The target is a YCII-related domain-containing protein.

Target sequence: MAARQASKLFYAYLPDANNVLARRYEVRPTHLKRAEDDKKAGILEFGRGYLPPANSPLWTSADLPPGAKPIAGSLMIFRMNTIEEVWARIKDDVYWTEGIWDKEKGDVKEFI

Starting minibinder sequence: SEDEGGDDGEELEVELKDKDGKVVAILLIILSEITPRLVKIAKEIMKNKNFEVPDFKQIMKDWAKAVEEEAARQ

Backbone model:
Amino acid sequence: MAARQASKLFYAYLPDANNVLARRYEVRPTHLKRAEDDKKAGILEFGRGYLPPANSPLWTSADLPPGAKPIAGSLMIFRMNTIEEVWARIKDDVYWTEGIWDKEKGDVKEFI
Amino acid sequence: SEDEGGDDGEELEVELKDKDGKVVAILLIILSEITPRLVKIAKEIMKNKNFEVPDFKQIMKDWAKAVEEEAARQ
């Protein structure tokens, strides 16, 4: 019998940097592929880009690709063993390495 | 997945609020992503009275409440 690795739940609330919307959509296929793989591996329980509030100037930003909704950041729920593993995964994401997520504003917490 | 999908799924719109009740984000959840596994996580979040991260606690509770309410409708 394979021993089940102890697992904990972490949320990650990751606001985007300023003026990244066009670049976010450009690299989005890479981000989504990794997220899909992580869901299949059981380490990403939920992931979704969140929209800014209705009164945000992002809704009329010139940086917004045609037909796209403005995205202001990401909300993710990870199933992993340590907060260090969660941060390592976040920092390996194309949204981190390409400067989409604001490196000064992310919040990651264990909650179960 | 973290973006609105190109999928044909119905969306649930959830307002995420800070502890003062100010809307800080809008989350579009694809209904087909609400699985029994996700509902279990949402229920655990809603029971956790010791989760003491003010702004982000409310965000996660808003998320969890929306997931539970939609599951009950299905």

Every structure here is computed, and every statement about binding is inferred from those models rather than measured.

Q: What happens with E2->Y in the binder's N-terminal loop, together with F56->Y in its second helix?

A: Predicted binding is about the same, so the starting design remains the baseline. E2 forms a salt bridge with target R24 and hydrogen bonds with target H31, S74 and G49, whereas Y2 only rests against target R48. Nearby, binder E4 gains a salt bridge with target R28, which may compensate. Y56 meets target Y11, Y13 and D107 just as F56 does.

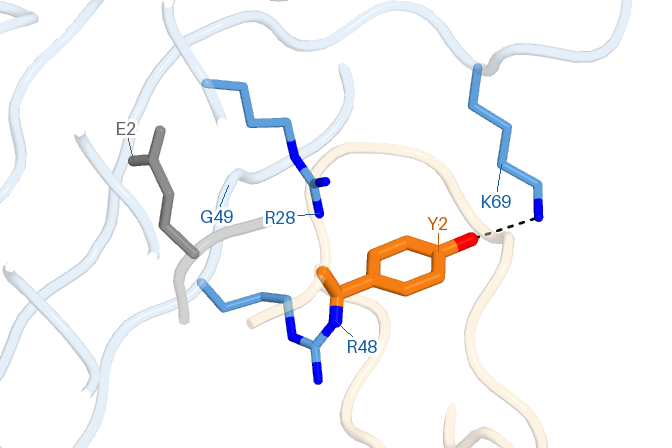
E2->Y, with the old binder overlaid on the new pose, the old side chain in gray, the new one in orange, and target R28, R48, G49 and K69 in blue. Here and below, any dashes link polar atoms that lie close in one sampled model; some don't hold up in repeat predictions, and the text doesn't count them.

Q: What about E2->Q, paired with W63->L in the second helix?

A: This variant is roughly level by the score, and the baseline stays. Q2 exchanges the glutamate's polar network for a backbone hydrogen bond with target R28, while still touching target R48. W63 lies against target F46 and I77, but the smaller leucine reaches only F46. Taken together, these losses appear tolerable.

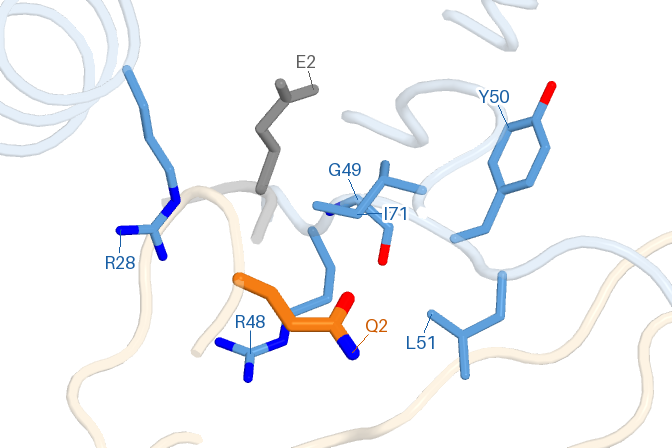
E2->Q in overlaid poses, with target R28, R48, G49 and Y50.

Q: Does G5->N, further along the N-terminal loop, change anything?

A: It is expected neither to help nor to hurt, and is not kept. G5 only grazes target R48, and N5 makes similarly faint contact with target R28, K39 and R48. The added amide finds no steady partner.

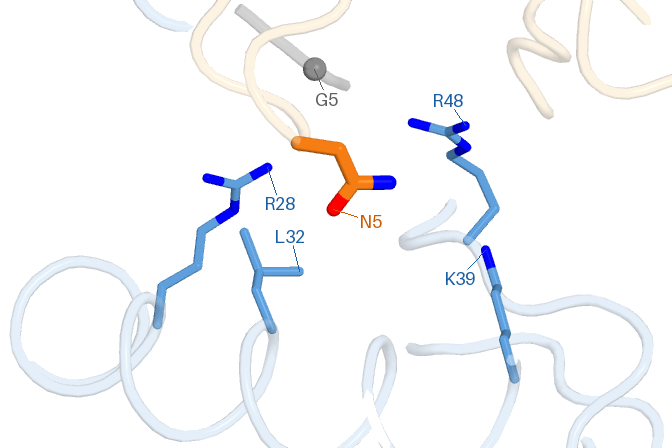
G5->N beside target R28, L32, K39 and R48.

Q: How does W63->F fare on its own?

A: It is predicted to improve binding, and becomes part of the baseline. F63 keeps the tryptophan's contacts with target F46 and I77 and also reaches target L75. Elsewhere, binder I41 now meets target I77, and binder N48 settles against target F111. The smaller, wholly nonpolar ring probably fits this hydrophobic stretch of the target's strands better than the bulky indole.

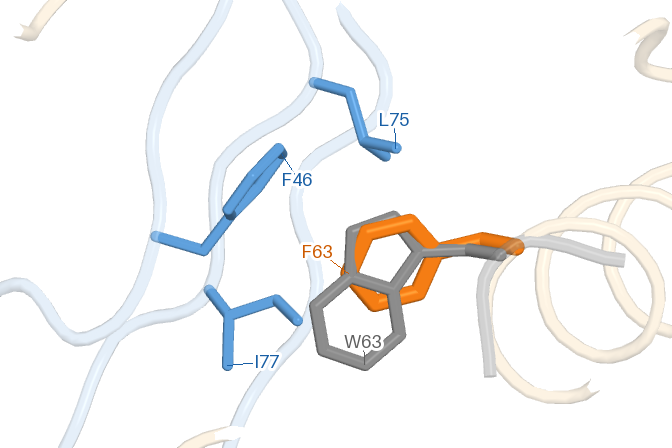
W63->F with target F46, L75 and I77.

Q: What if that position takes F63->I?

A: Binding is predicted to weaken sharply, so F63 stays. Isoleucine touches target L75 but loses F46 and I77. Being hydrophobic is evidently not enough. Since leucine is tolerated in place of tryptophan in the earlier paired variant, shape may be the issue: isoleucine branches next to the backbone and, unlike leucine, fails to reach target F46.

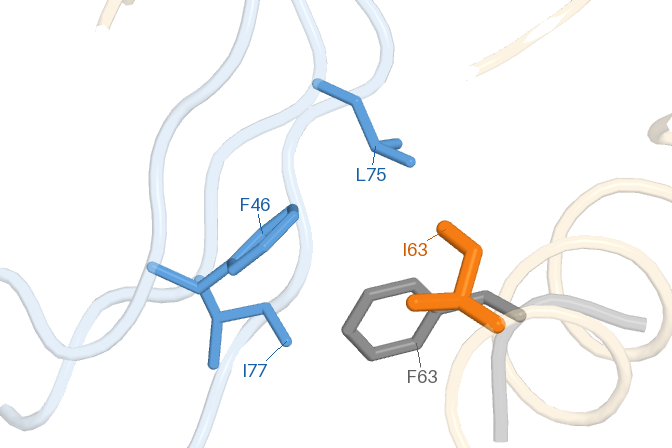
F63->I with target F46, L75 and I77.

Q: And F63->R?

A: This is predicted to destabilize the complex severely. Arginine has no lasting contact with the target, and the binder shifts its pose. Binder L27 leaves target F46 and R48, and new contacts, including a salt bridge from binder E13 to target K69, do not make up the difference. A charged group is probably hard to accommodate on the nonpolar patch that F63 covers.

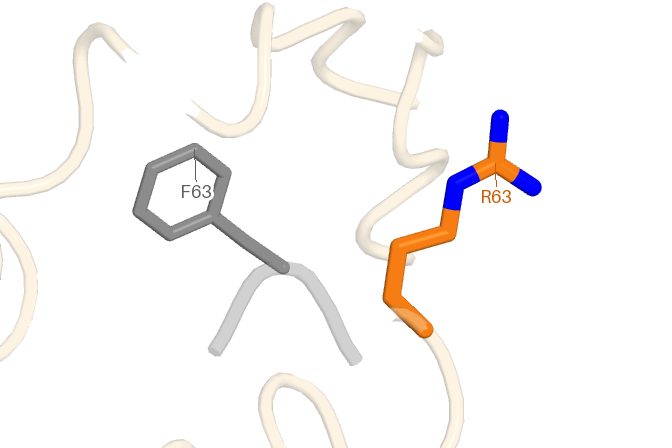
F63->R in overlaid poses, with no target residue near enough to draw.

Q: What does L27->I do in the binder's second strand?

A: It is expected to hurt, and leucine is retained. L27 sits against target F46, R48 and Y50, while I27 trades Y50 for target L75. These side chains are isomers, so the result suggests that the position of the branch matters, perhaps because it lets leucine reach the tyrosine ring.

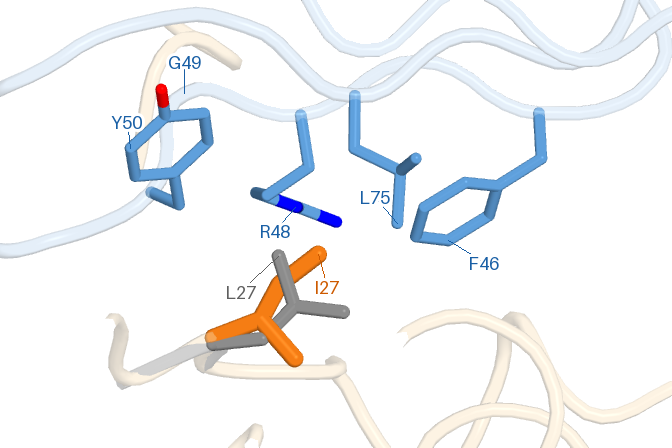
L27->I among target F46, R48, Y50 and L75.

Q: How about M60->V in the second helix?

A: The variant is inferior by the score. In the baseline, M60 stretches across target Y11, I77 and F111, whereas valine reaches only Y11. Binder F51 also loses touch with that tyrosine. Methionine's long, flexible side chain seems to fill a space that valine is too short to span.

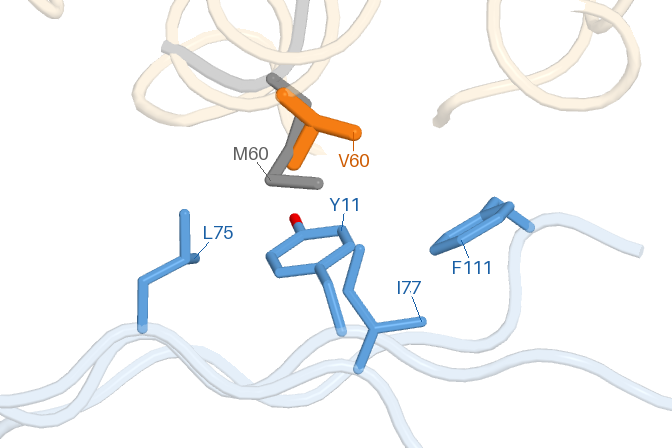
M60->V with target Y11, L75, I77 and F111.

Q: What follows from L38->F in the first helix?

A: It is predicted to impair binding greatly. Either side chain contacts target F46, but with phenylalanine present, binder I29 loses its packing against F46, as does binder R37 against target E45. The larger ring may crowd its neighbors away from the surface while gaining no new partner itself.

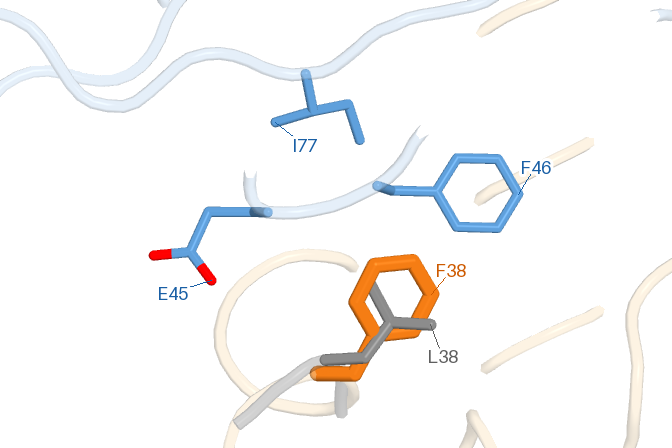
L38->F near target E45, F46 and I77.

Q: What is the effect of E2->D in the N-terminal loop plus I59->T in the second helix?

A: The pair is predicted to weaken binding. In the current baseline, E2 forms a salt bridge with target R28. D2 preserves it and adds a hydrogen bond to the backbone of target G49. I59 leans on target Y13, while the smaller, more polar threonine has no steady partner. That loss is a plausible cause, though the mutations are not tested separately.

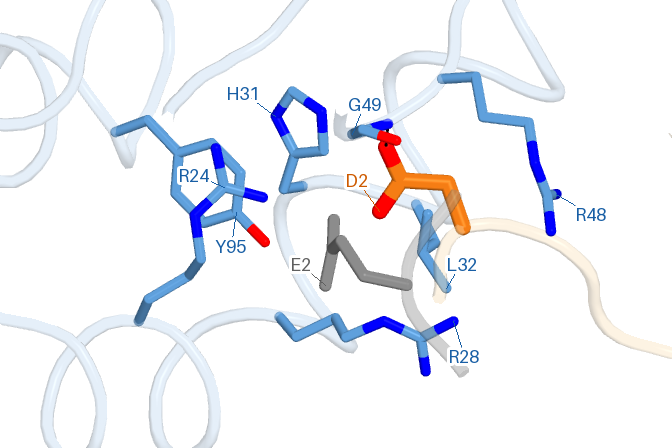
E2->D with target R24, R28, H31, R48 and G49.

Q: What about reversing charges with E4->K in the N-terminal loop and E11->R in the first strand?

A: Together they are expected to hurt. In the baseline, E4 only brushes target L32 and R48, and E11 only brushes target K69. K4 makes faint contact with target R28 and L32, and R11 holds no steady contact. Such marginal contacts explain little, but placing positive charge near the target's arginines and lysines is probably unfavorable.

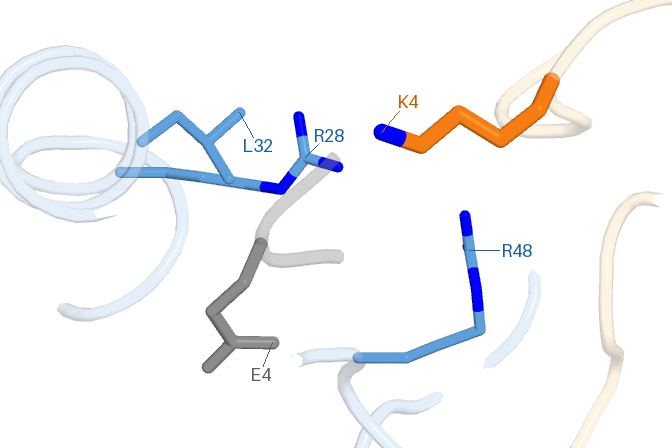
E4->K in overlaid poses, with target R28, L32 and R48.

Q: How does the loop between the binder's helices respond to N48->L?

A: The mutation is predicted to destabilize the complex. N48 both rests against target F111 and hydrogen bonds to its backbone. Leucine preserves the packing, but its side chain cannot form a hydrogen bond, which suggests that the polar interaction is worth keeping.

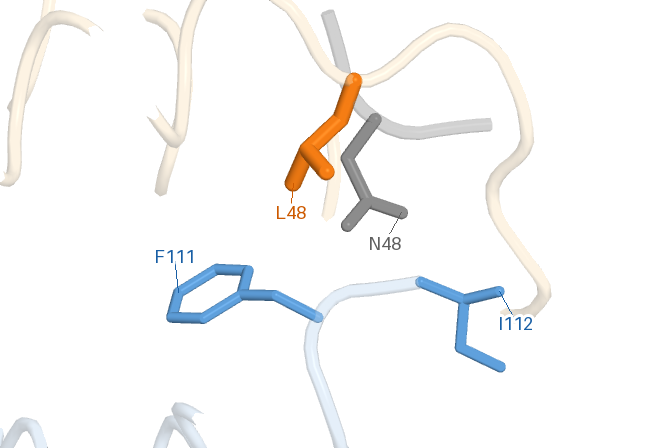
N48->L beside target F111 and I112.

Q: And N48->D at the same spot?

A: This variant is far inferior by the score, so N48 stays. Aspartate loses both the hydrogen bond and the packing with target F111, and merely skims target I112. Although shaped like asparagine, it lacks the amide that can donate a hydrogen bond, and its negative charge may be repelled by a backbone carbonyl. That could explain why it fares worse than leucine, which at least stays in contact.

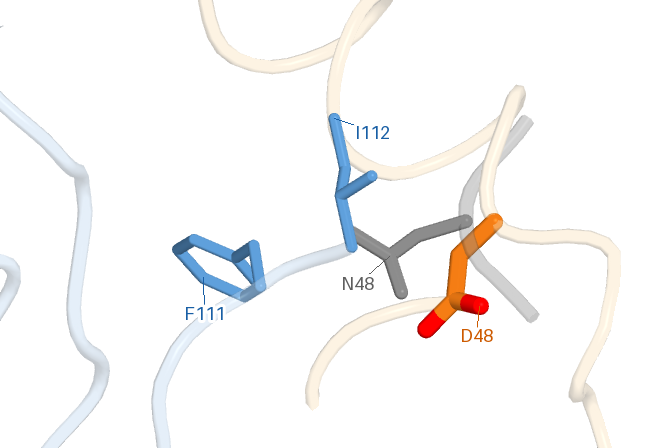
N48->D beside target F111 and I112.

Q: What does D3->Q do in the N-terminal loop?

A: It is predicted to impair binding. D3 forms a salt bridge with target R28, and the neutral Q3 has only a backbone hydrogen bond with that residue. The likely cost is the lost attraction between opposite charges, consistent with the result of the earlier charge reversals.

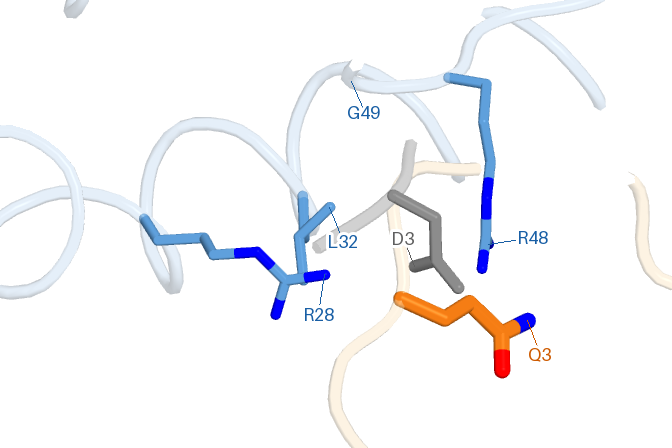
D3->Q with target R28, L32, R48 and G49.

Q: How does I41->M fare in the first helix?

A: It is expected to hurt a great deal. Methionine touches target L9, E45 and I77 just as isoleucine does, so its own contacts do not explain the drop. Around it, packing is lost between binder I29 and target F46, binder R37 and target E45, and binder N48 and target F111. The longer side chain may disturb how the helix sits.

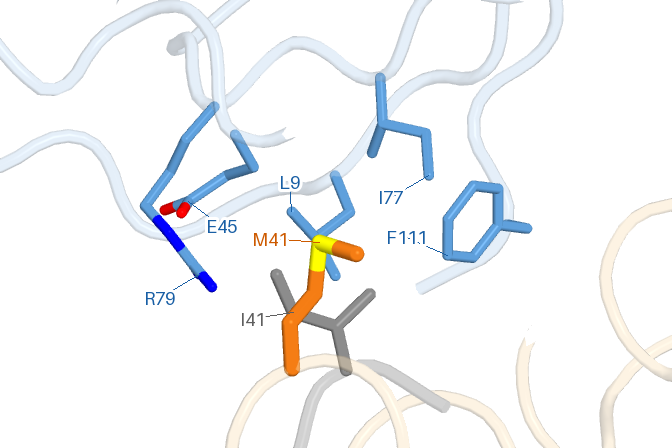
I41->M among target L9, E45, I77, R79 and F111.

Q: What comes of G5->Q in the N-terminal loop with I30->W in the second strand?

A: Binding is predicted to weaken, and neither mutation is kept. Q5 swaps glycine's glancing contact with target R48 for equally light ones with target R28 and L32. W30 lies against target R48, which I30 hardly reaches in the baseline. The added contact brings no net benefit, and the cost could come from tryptophan's bulk, the loss of glycine's flexibility, or both.

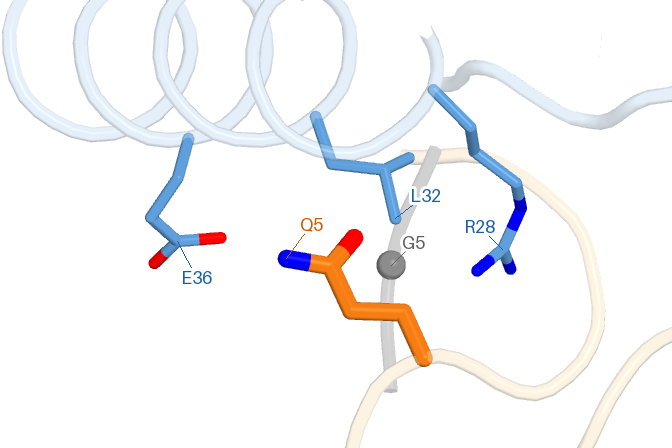
G5->Q in overlaid poses, with target R28, L32 and E36.

Q: What about V53->N, in the loop leading into the second helix?

A: It is predicted to strengthen binding, and joins F63 in the baseline. Both valine and asparagine only graze target D107, so the contacts offer no clear explanation, although a polar amide may suit the surroundings of an aspartate better. Binder I41 loses target I77 and binder N48 loses its packing against target F111. The same losses appear in several inferior variants, so they are unlikely to explain those outcomes alone.

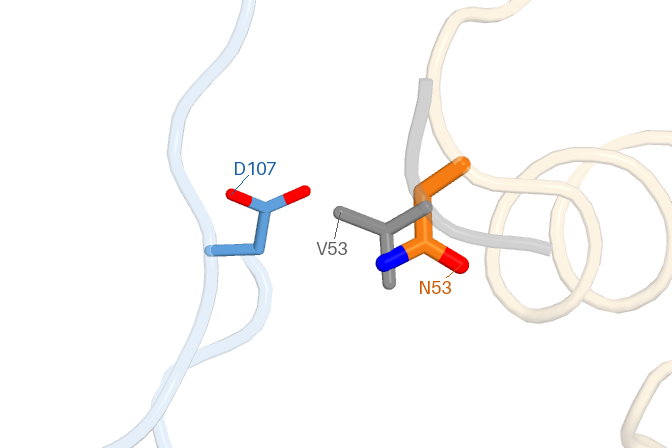
V53->N near target D107.

Q: What happens with I30->P in the second strand and F56->I in the second helix?

A: The pair is superior by the score, and both mutations are carried forward. P30 sits against target R48, where isoleucine makes only slight contact. I56 keeps the phenylalanine's partners, target Y11, Y13 and D107, and binder N53 now hydrogen bonds to D107. Proline may stiffen the backbone, and the smaller residue at 56 may let N53 approach, but neither mutation can be credited alone. Contact with R48 is no guarantee, since the inferior W30 variant has it too.

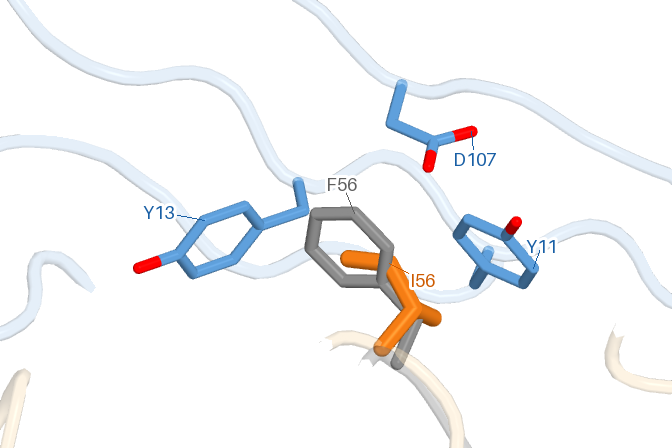
F56->I with target Y11, Y13 and D107.

The best design overall carries I30->P, V53->N, F56->I and W63->F. It is far superior to the start by the score, and its interface is predicted with confidence.

Final sequence: SEDEGGDDGEELEVELKDKDGKVVAILLIPLSEITPRLVKIAKEIMKNKNFENPDIKQIMKDFAKAVEEEAARQ

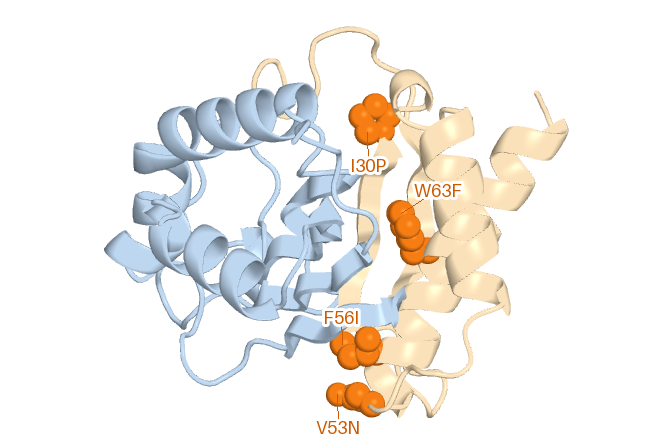
The whole final complex, with the target in pale blue, the binder in pale orange, and the side chains that differ from the start as orange spheres.

The predictions favor a binder that covers the target's strands with closely fitted nonpolar side chains. Phenylalanine is the best residue tried at binder position 63, against target F46 and I77. Leucine is preferred at 27 and 38, both touching target F46, with isoleucine at 41 against target L9 and E45, and a long methionine at 60 reaching target Y11, I77 and F111. Binder I59 and I56 cover target Y13, and position 56 does not appear to need a ring. Alongside this packing, binder I26 pairs backbone to backbone with target L51.

Around that core, the models favor specific polar partners: binder N48 for the backbone of target F111, binder N53 near target D107, and an acidic residue at binder position 3 for target R28. Proline at binder position 30 is favored in combination with I56, while position 2 seems comparatively tolerant.

The changes to avoid, by these predictions, are arginine or isoleucine at binder position 63, a ring at 38, methionine at 41, isoleucine at 27, a short side chain at 60, and loss of the amide at 48, especially to aspartate. Threonine at 59 and positive charges at 4 and 11 are also suspect, though they appear only in paired mutations. Even a swap between similar hydrophobic residues can carry a large predicted cost on this target, so side-chain shape deserves as much attention as polarity.